A phenylalanine projecting from a helix, flanked by methionines and ringed by charged side chains, marked the site on this target, a DUF3775 domain-containing protein from a Candidatus Melainabacteria bacterium. The binder was a nanobody, and both chains are numbered sequentially as shown. All structures and outcomes here were computed, and none was measured.

Target sequence: MSVLKLTKTLDAEIVLEIIKLSDQSRNTERLMFQKLMTNQTQADAESPKRSLIDVLNSMSDEQVIELTALMWLGRGDYANETVKDAYLDALEVARKAFKREEVGYLVDKPLKAYLLKAMEFEADGAL

Starting nanobody and first baseline: QVQLQESGGGSVQPGGSLTLSCAASGYISGIRAMGWFRQAPGKENEGVAAIYIRDGSTTYADSVKGRFTISRDNAKDTVYLRMNSLKPEDTAIYYCASLSRSRDGYDYYVYWGQGTQVTVSS

D55S was predicted to weaken binding and was dropped. The binder's Asp55, in CDR2, had no steady partner on the target, and the variant could not be placed reliably, so the contacts did not explain the loss.

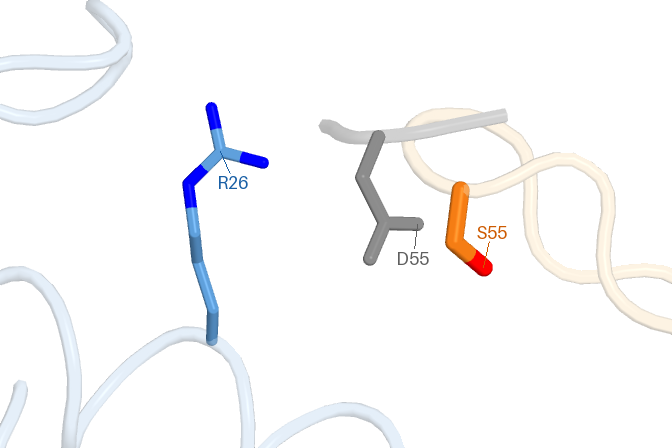
D55S near target Arg26, with the old side chain gray, the new one orange and target residues blue. Throughout, dashed lines are the polar contacts of just the one model drawn; the description keeps to bonds found in a majority of the models.

The Y52E/R54K variant was predicted to bind less strongly, and the baseline stood. In CDR2, Tyr52 had rested against target Arg30 and Phe33, while Arg54 formed a salt bridge with target Glu29 and a hydrogen bond to the Val107 backbone. The variant's pose was uncertain. Glutamate may have suited the phenylalanine poorly, but neither mutation was tested alone.

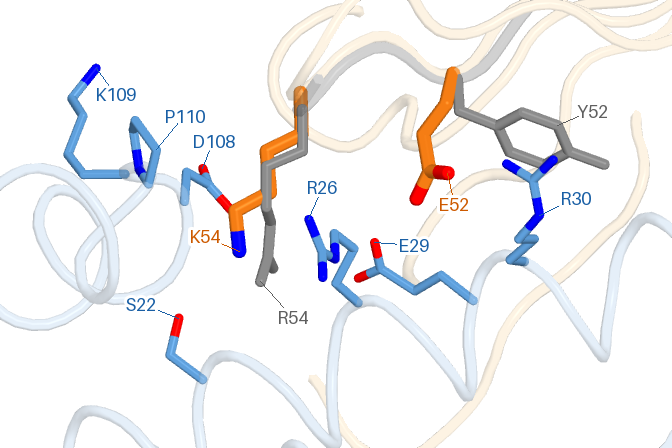
Y52E/R54K laid onto the baseline pose, near target Arg26, Glu29 and Arg30.

Relative to the baseline, Y106T weakened the modelled association and was set aside. Tyr106 in CDR3 had lain against target Arg50 and Ile53 and hydrogen-bonded to Asp54. Threonine, which gave no dependable pose, keeps a hydroxyl but presumably lacked the reach to serve those partners together.

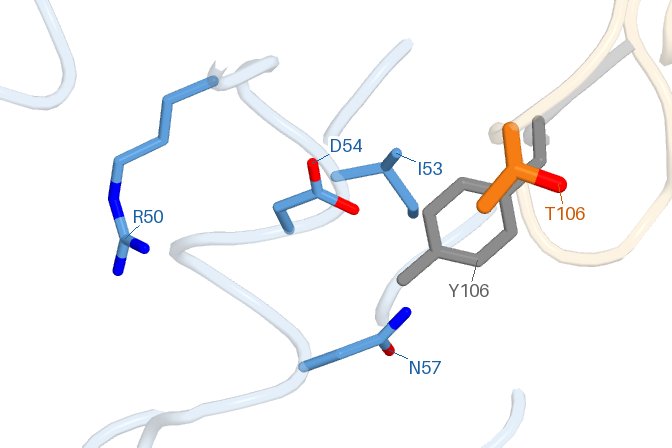
Y106T beside target Arg50, Ile53, Asp54 and Asn57.

R32N/R54K lowered predicted binding and was not kept. Arg32 in CDR1 and Arg54 in CDR2 had formed salt bridges with target Asp108 and Glu29, respectively. Removing one positive charge and reshaping the other may have loosened the hold on these acids, though the variant's placement was too uncertain to tell.

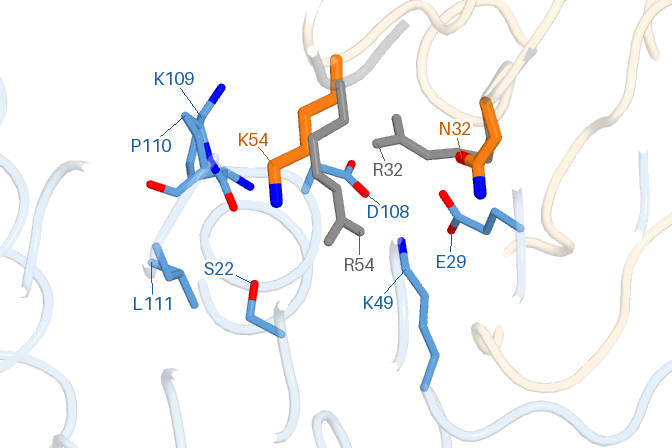
R32N/R54K laid onto the baseline pose, near target Glu29, Lys49 and Asp108.

The Y52V/R101Y variant was expected to bind less strongly and was discarded. It removed both the CDR2 ring beside target Phe33 and the CDR3 charge that paired with target Asp108. No clear pose emerged, and either loss could have been responsible.

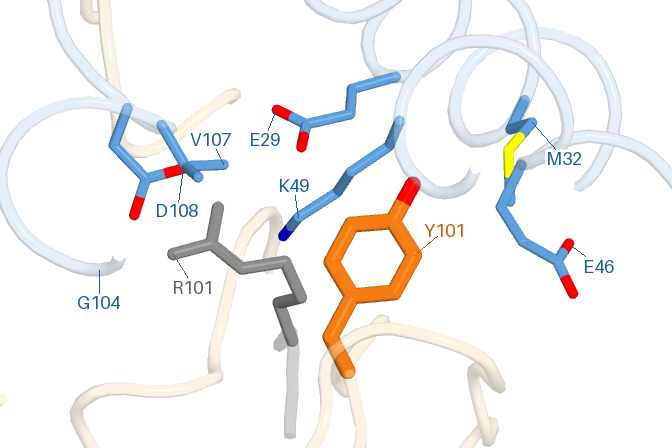
R101Y near target Lys49, Val107 and Asp108.

Against the baseline, L99W strengthened the predicted association and was carried forward. Leu99 in CDR3 had touched target Glu29, Met32 and Phe33, whereas tryptophan settled against Phe33 and Leu36. Its broad ring plausibly covered this nonpolar helix face better. The pose also shifted: binder Tyr52 gained a hydrogen bond to target Glu29, while framework Phe37 left target Phe33 and Leu36.

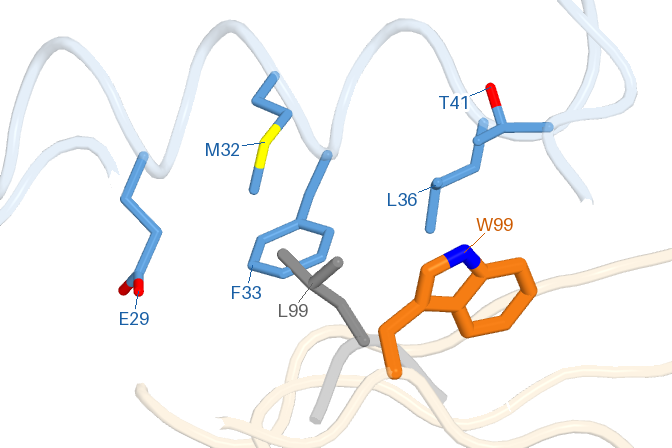
L99W among target Glu29, Met32, Phe33 and Leu36.

R101N/Y106E sharply weakened predicted binding and was rejected. In the new baseline, binder Arg101 paired with target Glu29 and Asp108, and binder Tyr106 hydrogen-bonded to target Asp54 and Asn57. The candidate had no trustworthy pose. Losing a positive charge and adding a negative one near these acids seemed a likely cause.

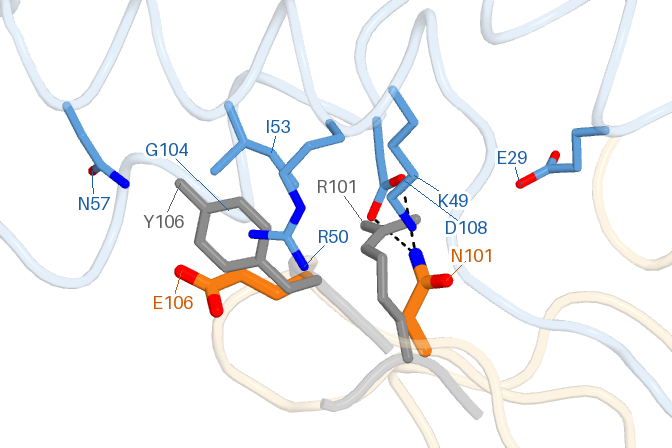
R101N/Y106E with target Glu29, Arg50, Ile53 and Asp108.

The Y106P/Y109E variant was predicted to bind far less strongly and was also dropped. Binder Tyr106 had made a main-chain hydrogen bond with target Ser47, and Tyr109, also in CDR3, had leaned on target Asp44. Proline cannot donate a backbone hydrogen bond, and glutamate might repel Asp44, but without a settled pose both explanations remained conjecture.

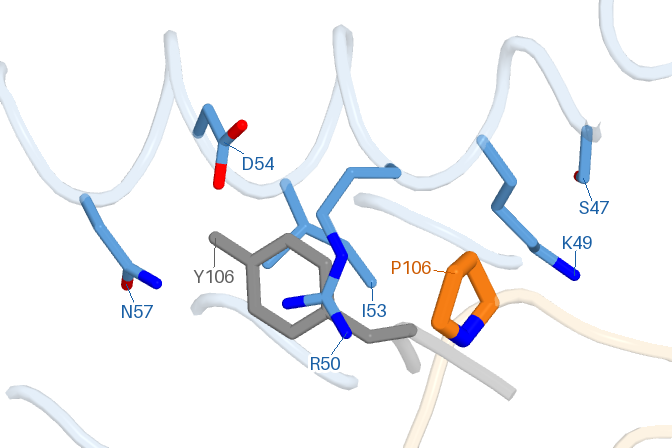
Y106P beside target Ser47, Arg50, Ile53 and Asp54.

Compared with the baseline, R32L/D55S greatly weakened the computed association and was not retained. Binder Arg32 had a salt bridge to target Asp108, and binder Asp55 now had one to target Arg30. Neither replacement could form such a pair, which may explain why the variant found no convincing placement.

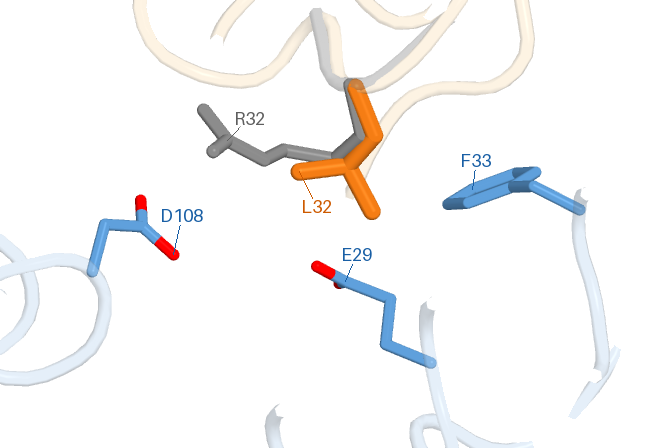
R32L laid onto the baseline pose, near target Glu29, Phe33 and Asp108.

R54F/T59I improved predicted binding and joined L99W in the baseline. Arg54 in CDR2 had sat near the like charges of target Arg26 and Lys49, whereas the neutral phenylalanine fitted against Arg26 and Pro110. Binder Thr59 had only grazed target Gln34 and Met37, and isoleucine engaged both, along with Phe33. Binder Arg32 also gained a salt bridge to target Glu29, though it drew near Lys49. Relieved repulsion at position 54 and added nonpolar contact could both have helped.

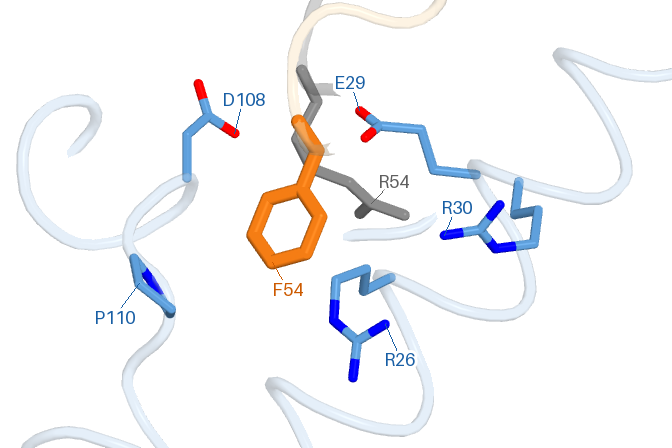
R54F near target Arg26, Glu29 and Pro110.

The Y109H/V110I variant was expected to bind more strongly and became the baseline. In CDR3, His109 only brushed target Ala43 and Asp44, while Ile110 kept valine's contact with Ala43 and its backbone hydrogen bond to Asp44. These local changes explained little. The benefit may have been indirect, since binder Trp99 now lay against target Ala43 and hydrogen-bonded to its backbone.

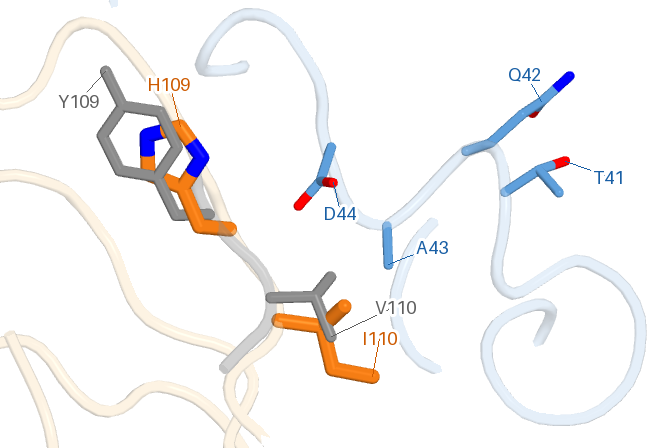
Y109H/V110I along target Thr41, Gln42, Ala43 and Asp44.

Relative to that baseline, Y52V/F54W weakened the modelled association severely and was discarded. Binder Tyr52 had hydrogen-bonded to target Glu29 and pressed against Glu29, Arg30 and Phe33, but valine scarcely reached the latter two. Binder Trp54 kept target Arg26 and exchanged Pro110 for Glu29 and Phe33, while binder Trp99 lost its bond to target Ala43. The cost could not be divided between the mutations.

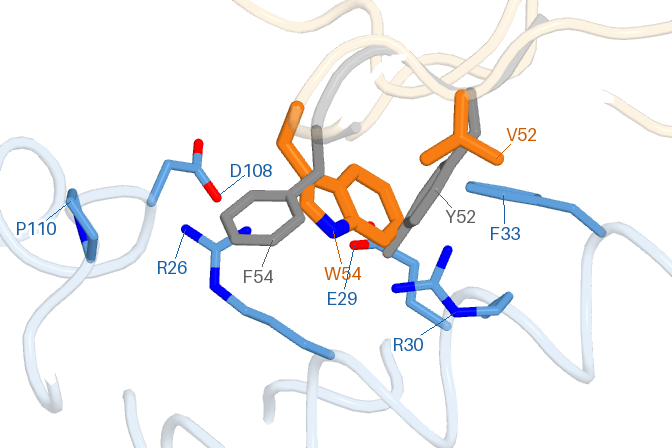
Y52V/F54W with target Arg26, Glu29, Phe33 and Pro110.

Y52I alone greatly reduced predicted binding, leaving the baseline unchanged. Isoleucine still contacted target Arg30 and Phe33 but no longer engaged Glu29, and binder Arg32 lost its salt bridge to that same glutamate. Nonpolar bulk was apparently insufficient here, and the tyrosine hydroxyl may have helped organize the polar contacts around Glu29.

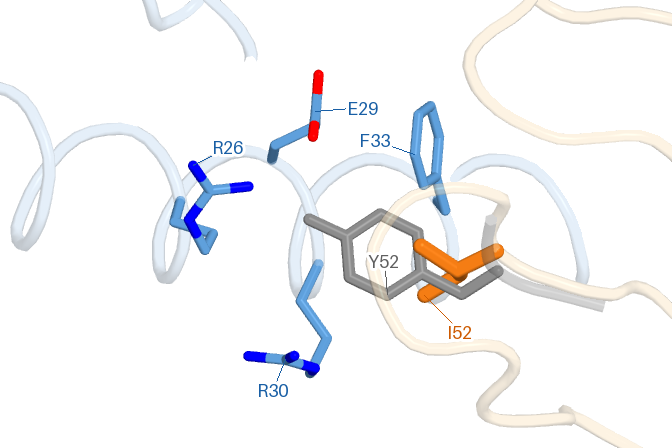
Y52I beside target Glu29, Arg30 and Phe33.

The W99G/Y106G variant was computed to bind far less strongly and was rejected. Binder Trp99 had spanned target Glu29, Met32, Phe33, Leu36 and Ala43, whereas glycine hardly met Phe33. Binder Gly106 retained only a faint contact with target Ile53. The pose shifted and binder Tyr52 lost its bond to Glu29, consistent with the two CDR3 rings acting as anchors.

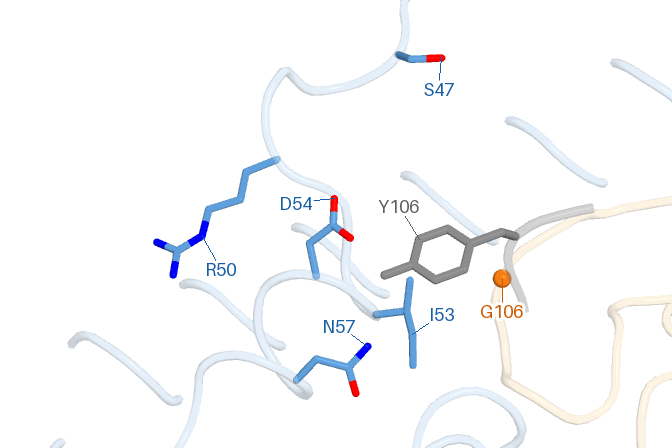
Y106G near target Ser47, Arg50, Ile53 and Asn57.

Against the baseline, D104N/D107N left the predicted association about the same and was not adopted. In CDR3, Asp104 had skimmed target Ile53, and Asp107 the target loop from Ala45 to Ser47. The asparagines were similarly peripheral, suggesting that these charges contributed little.

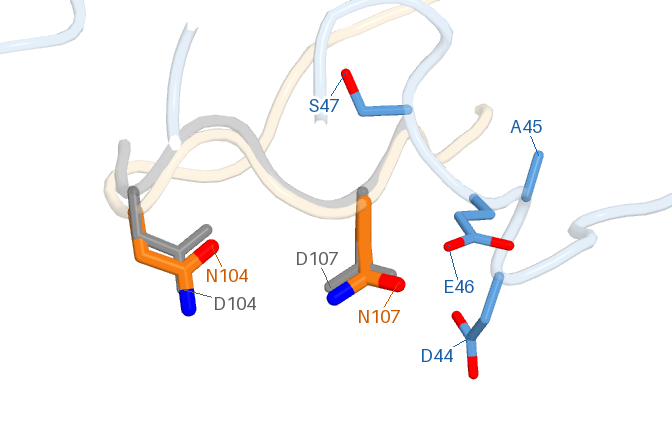
D104N/D107N by target Asp44, Ala45, Glu46 and Ser47.

G105R/D107W weakened predicted binding by a wide margin and was dropped. Binder Gly105 had made a backbone hydrogen bond to target Ser47, which arginine traded for contact with target Gly104. Binder Trp107 lay along target Asp44, Ala45 and Glu46, but binder Ala50 and Phe37 lost touch with target Phe33 and Gln40, respectively. The extra bulk may have disturbed the wider fit despite adding contacts.

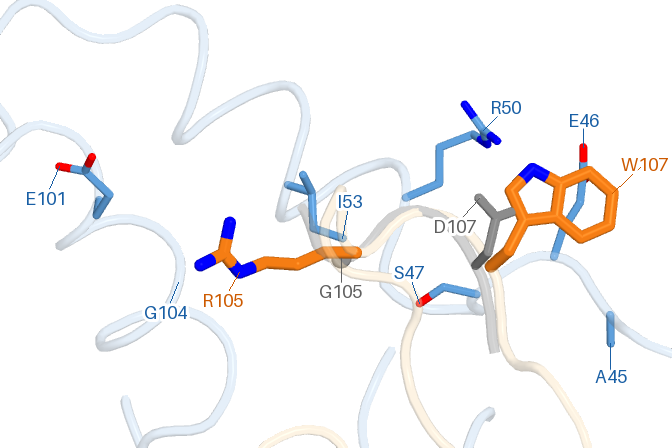
G105R/D107W with target Ala45, Glu46, Ser47 and Gly104.

The Y106D variant was predicted to bind much less strongly and was not kept. Aspartate made only glancing contact with target Ser47, Arg50 and Ile53, and lost the tyrosine's hydrogen bonds to Ser47, Asp54 and Asn57. Binder Gly105 also released Ser47. As with threonine, a short side chain seemed unable to replace the ring, and repulsion from target Asp54 may have added to the cost.

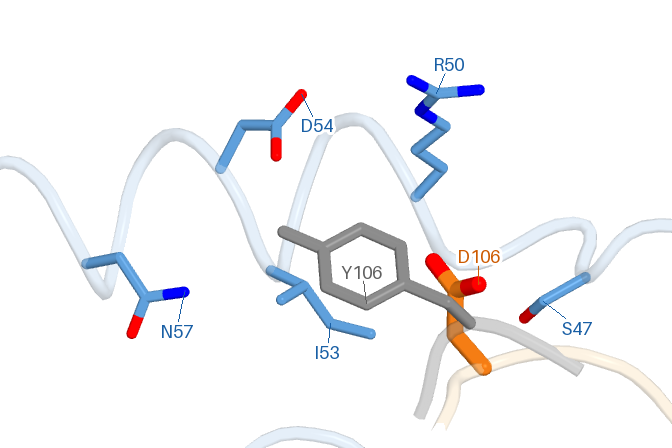
Y106D beside target Ser47, Arg50, Ile53, Asp54 and Asn57.

The best design overall carried R54F/T59I/L99W/Y109H/V110I. It was predicted to bind far better than the starting nanobody, with moderate confidence in its modelled interface.

Final sequence: QVQLQESGGGSVQPGGSLTLSCAASGYISGIRAMGWFRQAPGKENEGVAAIYIFDGSTIYADSVKGRFTISRDNAKDTVYLRMNSLKPEDTAIYYCASWSRSRDGYDYHIYWGQGTQVTVSS

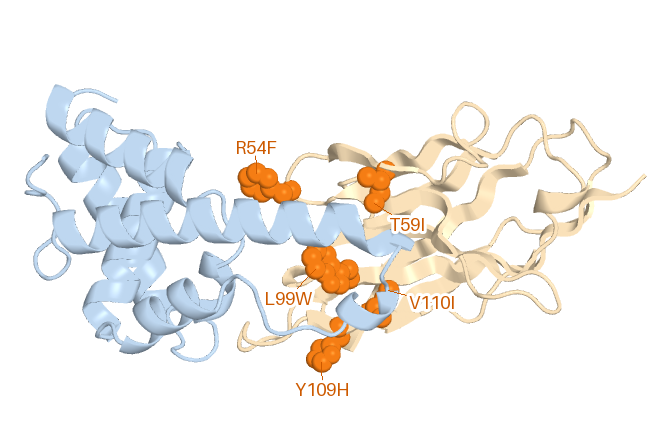
The final complex, with the target pale blue, the binder pale orange and the side chains changed from the start as orange spheres.

The predictions favored a binder built around three aromatic residues. Tryptophan at 99 covered the target's nonpolar patch around Phe33 and reached the Ala43 backbone. Tyrosines at 52 and 106 combined ring contact with hydrogen bonding, the first at target Glu29 and Phe33, the second along the helix from Arg50 to Asn57. Phenylalanine at binder position 54 with isoleucine at 59, and histidine at 109 with isoleucine at 110, were favored as pairs, with their individual contributions unknown.

Around that core, the models favored keeping binder Arg32 and Arg101 opposite target Asp108, and binder Asp55 opposite target Arg30, although these arginines were only ever changed alongside other positions. They disfavored non-aromatic replacements at binder positions 52 and 106, and bulky side chains introduced together at 105 and 107. Neutralizing binder positions 104 and 107 was tolerated but brought no predicted gain.